The target was a DUF192 domain-containing protein from Roseibium aggregatum, and the sequence used may represent one domain of it.

Target sequence: MAAGGEIPLPTEDLTIATEKGPQQFTVEVAATDEQKAKGLMFRERMALNQGMLFLFQAAGERYFWMKNTPLSLDIIFIDDRGSIISIAEGTTPYSETVIPSQGAAKYVLELLAGTSRRLGIKPGDQVQSSSIK

The binder was a nanobody of 118 residues. Both chains are numbered sequentially, so nanobody positions do not follow a standard antibody scheme.

Starting nanobody: QVQLVETGGGLVQAGGSLRLSCATSGFIYNIPVSGWYRQAPGKERELVASINFLGKINYADSVKGRFTISRDNAKNTISLEMNSLKPDDTAVYYCNIQDLLGRTVDNWGQGTQVTVSS

Co-folded model of the target and the binder:
Amino acid sequence: MAAGGEIPLPTEDLTIATEKGPQQFTVEVAATDEQKAKGLMFRERMALNQGMLFLFQAAGERYFWMKNTPLSLDIIFIDDRGSIISIAEGTTPYSETVIPSQGAAKYVLELLAGTSRRLGIKPGDQVQSSSIK
Amino acid sequence: QVQLVETGGGLVQAGGSLRLSCATSGFIYNIPVSGWYRQAPGKERELVASINFLGKINYADSVKGRFTISRDNAKNTISLEMNSLKPDDTAVYYCNIQDLLGRTVDNWGQGTQVTVSS
């Protein structure tokens, strides 16, 4: 390990079952408090097939925002059964407006803005990955 | 670092009452929601009651009418008054505060045991 270097987040494959068929991503996993607190803050680039999956210990109403976040994102709230509850599409970079899950979320998935519309990702779609369950 | 300390747990007979209290300390930036969760052995941690920043309260169906959540901002405490306790309420009870410092984090207490004997 390089001294003083930042350790990369673990990644995993993630699939969303949509009306257009399965849509596949490689996501960074934010599981610890430090990882979740940072999230995609200050991140200026992300590939179209990449994202970040946030893991929480229990399902509950979840709140996010775009503070210090240069990328516009689709924020996807996911319940404890892996089903999409709601999607905040095309969020405003740097906004401190609080974004609610509109339901009991146990996972949150962040993708580049526009991905949900482009790929037909909608509330009710099933999300599968090794961390979701 | 935020610290949450639960008190008020213990052993009680069915039909009895307990009042849980959660004292908060440390730096807290923006709390959109706080509440109480519980976890029985072999089960997932589940929401019991929550209060959001607008004052909206949610209760789990299994506790409605028996439990009351309250928040005292002057004392930085969150309380859960539990009445008509049943053996099925036996669990470790956890205080939780979401903090929007950064993207999002949960802050959990260490938990307090509630045991309801028949």

The site centered on a target loop running from Q57 to T69, which carried R62 and the aromatic residues Y63, F64 and W65. Around it lay a helical stretch including D33, A37 and K38, strand residues such as F54, F56 and E110, and the loop residues M41 and V98. All structures and changes in binding described here were predicted, and none was measured. Each mutant was compared with its parent, the best design up to that point.

The first mutant changed D to E at position 106 in CDR3, where the aspartate formed a salt bridge with target R62. The result was a predicted loss. E106 kept the bridge and also lay against target F56, while binder T104 gained a backbone hydrogen bond with target A37. However, binder R103 lost its hydrogen bond to target T69, and binder V105 left target D33. The extra methylene probably preserved the charge pair at the cost of shifting the neighboring residues.

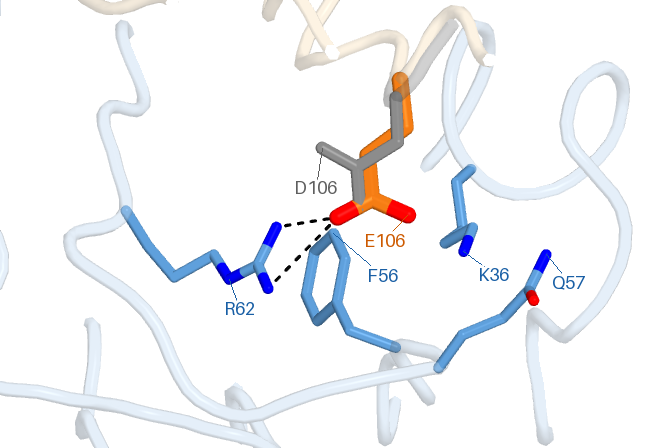
D to E at position 106 near target K36, F56, Q57 and R62, with the old side chain in gray, the new one in orange and target residues in blue. Each close-up shows one of several predicted models, with close polar atoms joined by dashes; the text follows the consensus of the predictions, so the two can differ.

The next mutant combined V to N at position 33 in CDR1 with L to F at position 101 in CDR3. The valine had rested against target Y63, and the leucine had only grazed target A37. This pair was strongly disfavored by the calculation, which could not place the nanobody reliably. A polar amide may have been a poor partner for the tyrosine ring, or the phenylalanine may have been too large beside the helix, but the two effects could not be separated.

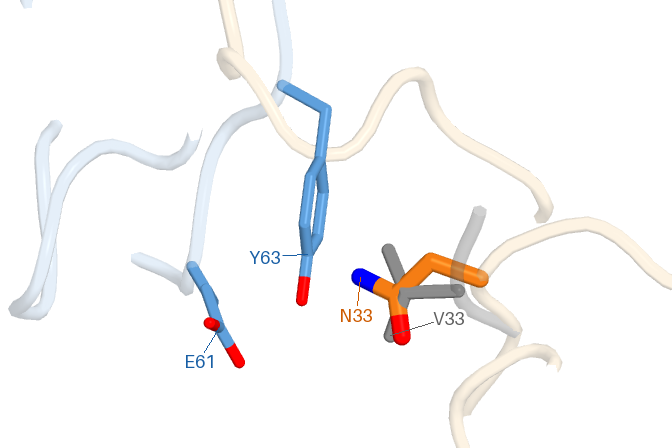
V to N at position 33, laid onto the parent's pose, with target E61 and Y63.

Another mutant changed T to I at position 104 in CDR3. The threonine sat against target F56 and F64 and hydrogen-bonded to the backbone of target Y63. The modelled interaction got much weaker, and no dependable binding pose emerged. Isoleucine replaced the hydroxyl with a larger nonpolar group while remaining branched close to the backbone, a shape that may have fitted badly between the rings and the target main chain.

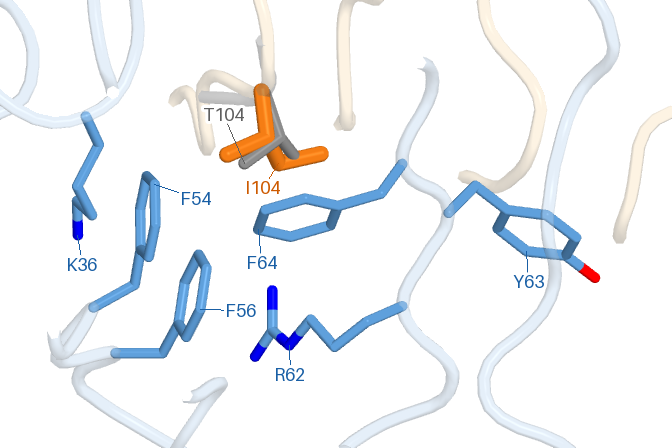
T to I at position 104, with target K36, F54, F56, R62, Y63 and F64.

In CDR1, the edit N to R at position 30 replaced an asparagine that made only marginal contact with target W65. This mutant was predicted to bind more tightly. R30 packed against the tryptophan, although framework residues R45 and W108 lost their contacts with target Q57. Arginine has a long chain and a flat, charged end that suit an aromatic surface, so better coverage of W65 was a plausible cause. The mutant became the parent.

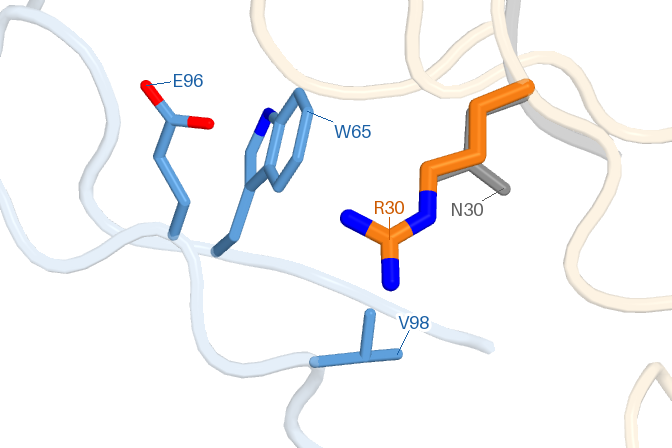
N to R at position 30, with target W65, E96 and V98.

Nearby, P to H at position 32 replaced a proline that lay against target Y63. A large predicted loss followed, and the position of the nanobody on the target became uncertain. With no trustworthy contacts to inspect, the cause could only be inferred: the bulkier imidazole ring may have lacked room beside the tyrosine.

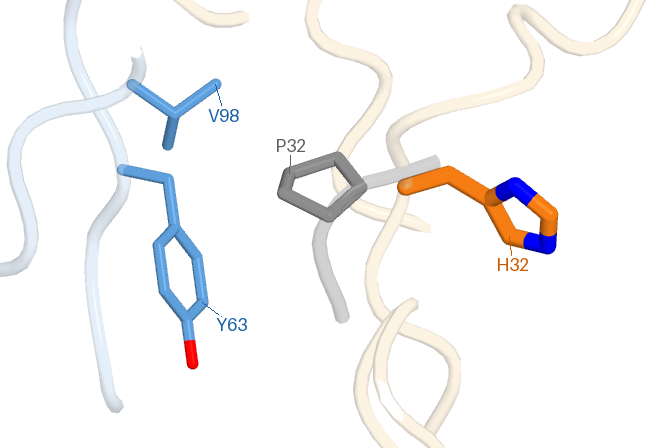
P to H at position 32, with target Y63 and V98.

D to E at position 106 was then tested in the parent carrying R30, where D106 still paired with target R62. The edit was predicted to impair binding. The salt bridge survived and the backbone bond between binder T104 and target A37 reappeared, but binder R103 and V105 again lost their contacts with target T69 and D33, respectively. Binder Q98 also stopped packing against target R62. The recurring pattern suggested that the longer acid disturbed the seating of CDR3.

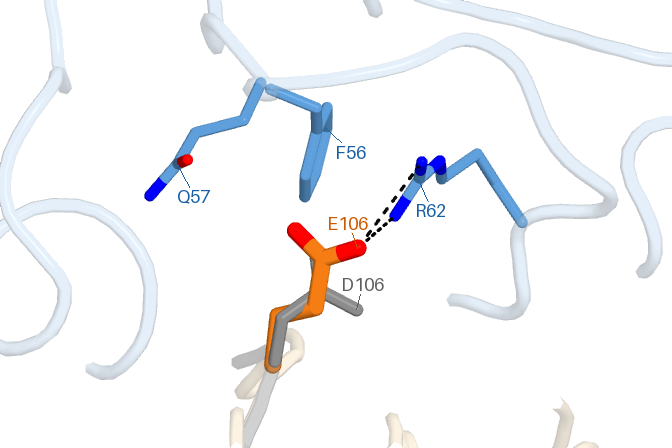
D to E at position 106 in the R30 background, with target F56, Q57 and R62.

The following mutant paired F to L at position 53 in CDR2 with R to K at position 103 in CDR3. The phenylalanine had contacted target Y63. The arginine had lain against target A37, K38, F54 and F64, formed a salt bridge with E110, and hydrogen-bonded to T69 and the backbones of A37 and W65. The mutant was predicted to bind more weakly. L53 made no lasting contact, and binder R30 lost its packing on target W65. K103 retained the polar interactions and gained target M41 but no longer packed against K38 or F64. The loss may therefore have come from poorer packing, though neither edit could be blamed alone.

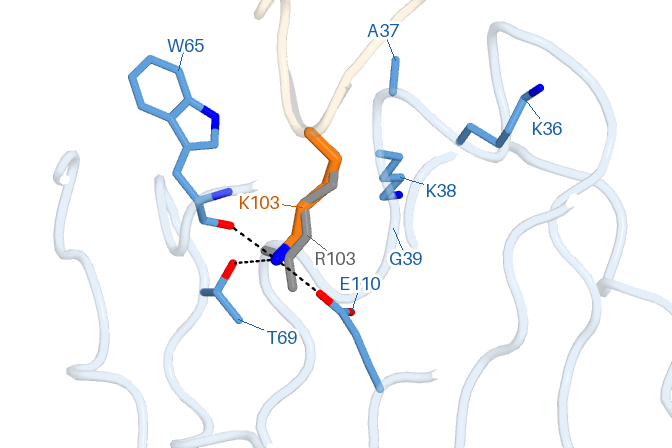
R to K at position 103, with target K36, A37, K38, G39, W65, T69 and E110.

P to T at position 32 was next combined with T to L at position 104. In the parent, P32 touched target Y63, while T104 touched target F56 and F64 and bonded to the Y63 backbone. Predicted binding was essentially unchanged, and the parent was retained. T32 still met Y63, and L104 kept both phenylalanines and added target R62, without the hydrogen bond. Binder V33 and N52 gained contacts with target E61, and binder Y37 with the backbone of target A59. Binder R30 lost target W65, and binder Q98 lost its bond to the Y63 backbone. These changes may have offset one another. In this pairing, at least, proline was dispensable at 32 and a nonpolar side chain was tolerated at 104.

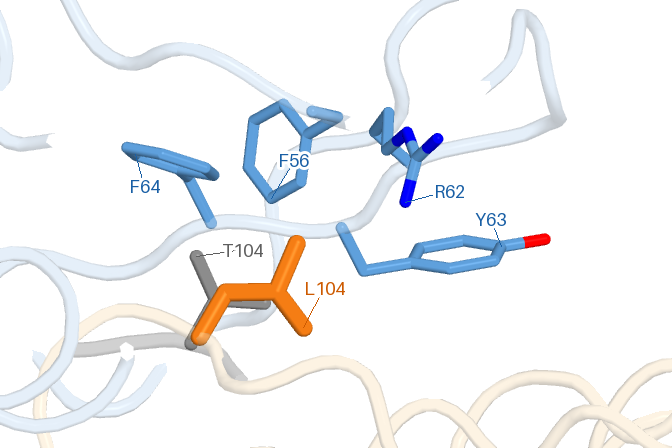
T to L at position 104, with target F56, R62, Y63 and F64.

The edit D to R at position 99 reversed the charge of a CDR3 residue that had no persistent contact with the target. The modelled interaction got stronger. R99 made no persistent contact either, but its neighbors rearranged. Binder L101 packed against target A37 and formed a backbone hydrogen bond with W65, and binder G102 bonded backbone to backbone with target A37. Binder R103 gave up its packing on A37, and binder T104 its bond to the target Y63 backbone. The benefit was probably indirect, arising from loop conformation or overall charge. This mutant, carrying R30 and R99, became the parent.

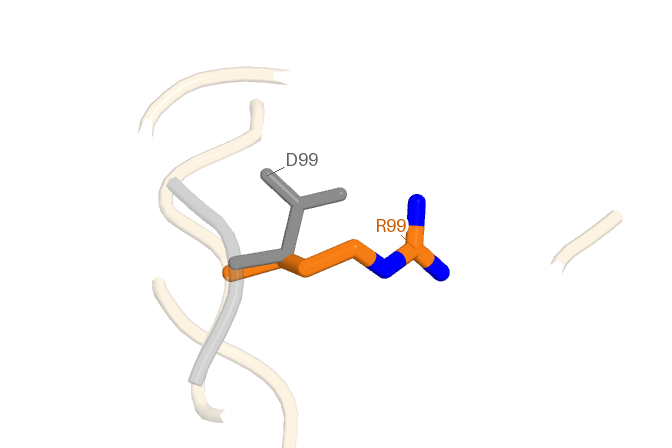
D to R at position 99, with no target residue close enough to be drawn.

In this background, D to E at position 106 once more lengthened the acid paired with target R62. The calculation disfavored it. E106 held the salt bridge, binder R103 gained packing on target A37 and M41, and binder R45 bonded to target Q57. However, the contacts that L101 and G102 had acquired with the arrival of R99 disappeared. Glutamate had now produced a predicted loss in three parents, suggesting that side-chain length mattered here in addition to charge.

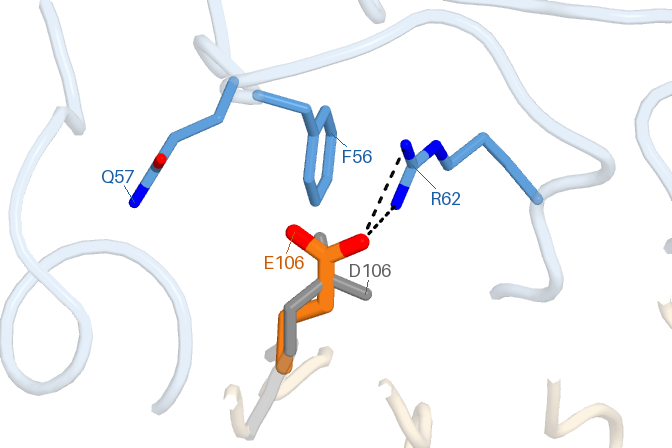
D to E at position 106 in the R30 and R99 background, with target F56, Q57 and R62.

T to I at position 104 was also revisited, with the threonine now touching target F56 and F64 but no longer bonded to Y63. The outcome was a predicted loss, milder than before. I104 kept both aromatic contacts and made a backbone hydrogen bond with target A37. Binder R103 gained packing on target A37 and M41, and binder W108 on target Q57, but L101 and G102 again lost their recently acquired contacts. Because leucine had been tolerated in a double mutant, the shape of isoleucine seemed a likelier cause than its hydrophobicity.

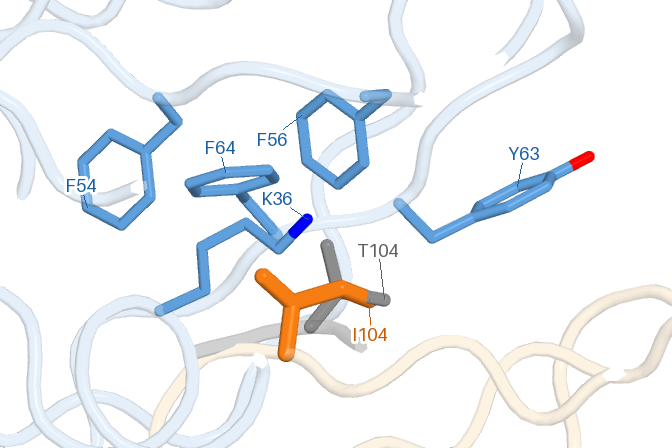
T to I at position 104 in the R30 and R99 background, with target K36, F54, F56, Y63 and F64.

Two CDR3 edits were then made together, L to I at position 101 and R to E at position 103. L101 had touched target A37 and bonded through its backbone to W65. R103 had held the salt bridge with target E110, along with its hydrogen bonds and packing on F54 and F64. This mutant was predicted to bind far more weakly, and its pose could not be established. Placing an acid where a positive charge had faced E110 was the most obvious explanation, although the new branching at 101 may have contributed.

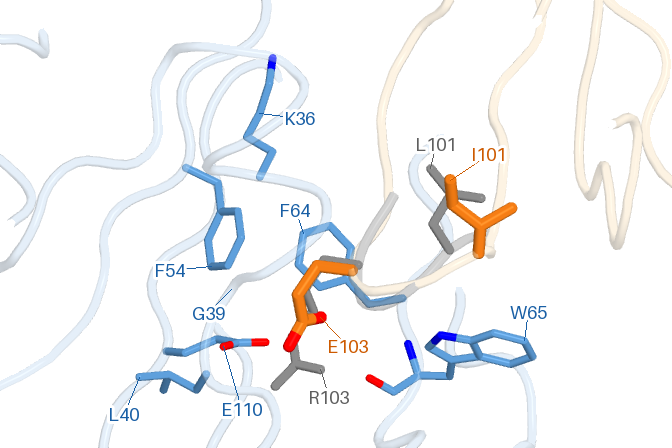
R to E at position 103 and L to I at position 101, with target K36, G39, L40, F54, F64, W65 and E110.

Y to K at position 29 in CDR1 was paired with G to A at position 102 in CDR3. The tyrosine had lightly brushed target W65 and K67, and the glycine had made backbone hydrogen bonds with target A37 and W65. Together the edits were predicted to impair binding severely. K29 had no stable contact. A102 kept the W65 bond and met target K38 and M41, but its bond to A37 was gone, as was the packing of binder L101 on that residue. At target Q57, a hydrogen bond from binder R45 replaced one from W108. The added methyl may have pushed the loop off the helix, and the lysine may have been repelled by target K67, but neither edit was tested alone.

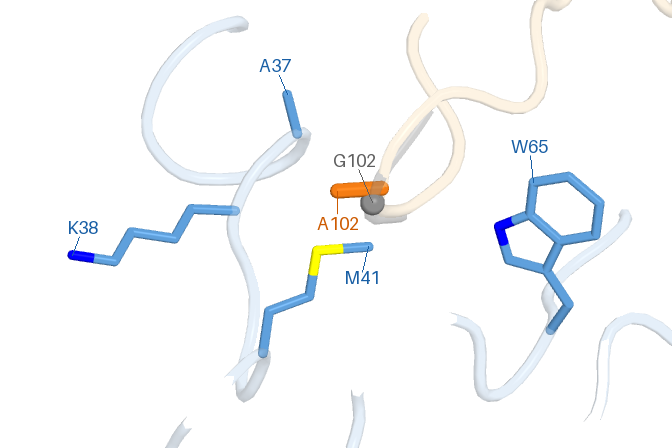
G to A at position 102, with target A37, K38, M41 and W65.

A further mutant combined I to V at position 31 in CDR1 with T to N at position 104. The isoleucine had no regular target contact, and the threonine lay against target F56 and F64. The pair gave a predicted gain. V31 likewise stayed off the target. N104 kept both rings, packed against target R62, and hydrogen-bonded to R62 and the Y63 backbone, while binder Q98 lost its own bond to that backbone and binder W108 its bond to target Q57. An amide able to donate and accept hydrogen bonds plausibly suited this partly aromatic, partly polar pocket, although a contribution from V31 could not be excluded. Both edits were carried into the new parent.

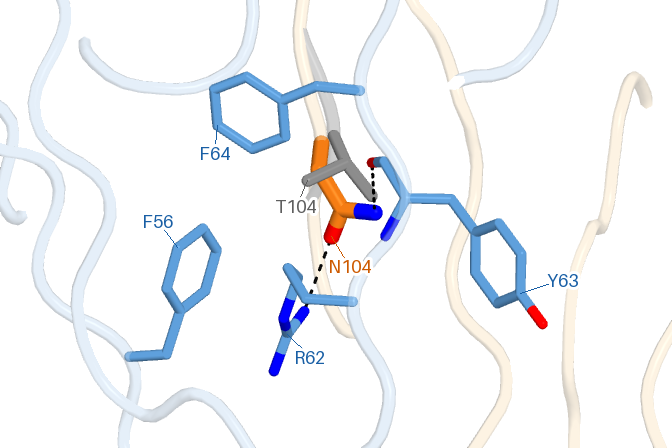
T to N at position 104, with target F56, R62, Y63 and F64.

N to F at position 52 in CDR2 was combined with L to R at position 100 in CDR3. The asparagine had hydrogen-bonded to target Y63, and the leucine had nestled among target Y63, F64, W65 and V98. The modelled interaction became far weaker, with no reliable placement of the nanobody. Phenylalanine could not supply the side-chain hydrogen bond, and arginine brought a charge to a largely nonpolar patch. Either change, or both, could have been responsible.

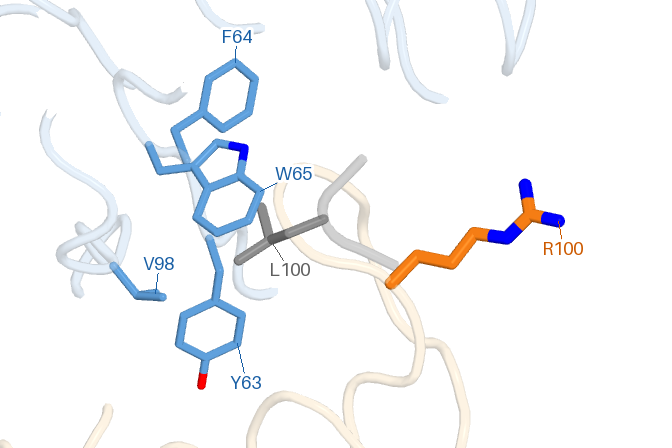
L to R at position 100, with target Y63, F64, W65 and V98.

The best design overall carried N to R at position 30, I to V at position 31, D to R at position 99 and T to N at position 104. It showed a large predicted gain over the starting nanobody, and its interface was modelled with confidence.

Final nanobody: QVQLVETGGGLVQAGGSLRLSCATSGFIYRVPVSGWYRQAPGKERELVASINFLGKINYADSVKGRFTISRDNAKNTISLEMNSLKPDDTAVYYCNIQRLLGRNVDNWGQGTQVTVSS

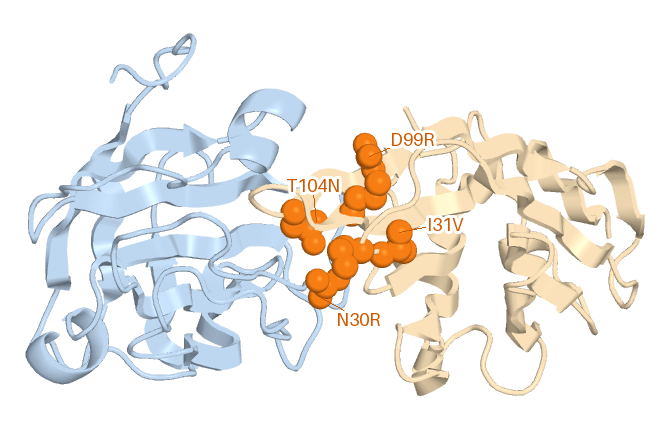
The final complex, with the target in pale blue, the binder in pale orange and the side chains that differ from the start as orange spheres.

Taken together, the predictions favored a binder whose CDR3 carried most of the interface, lying between the target's R62 to W65 segment and the helix at A37. The preferred loop had a nonpolar L100 on the aromatic patch, backbone bonding from L101 and G102, and a positively charged R103 reaching target E110. It continued with the amide of N104 beside target F56, R62 and F64, V105 against the helix, and the short acid D106 paired with target R62. Outside CDR3, the favored design covered target W65 with R30 and surrounded target Y63 with a compact residue at 32, together with V33, N52 and F53. Arginine was also favored at 99, although it made no steady contact.

The clearest substitutions to avoid, according to the predictions, were glutamate at 106, isoleucine at 104 and histidine at 32. Double mutants also argued, less directly, against a charge at 100, an acid at 103, a side chain at 102 and loss of the binder's contacts around target Y63. Keeping a charge or adding local contacts was not enough for a predicted gain when the rest of CDR3 lost its fit.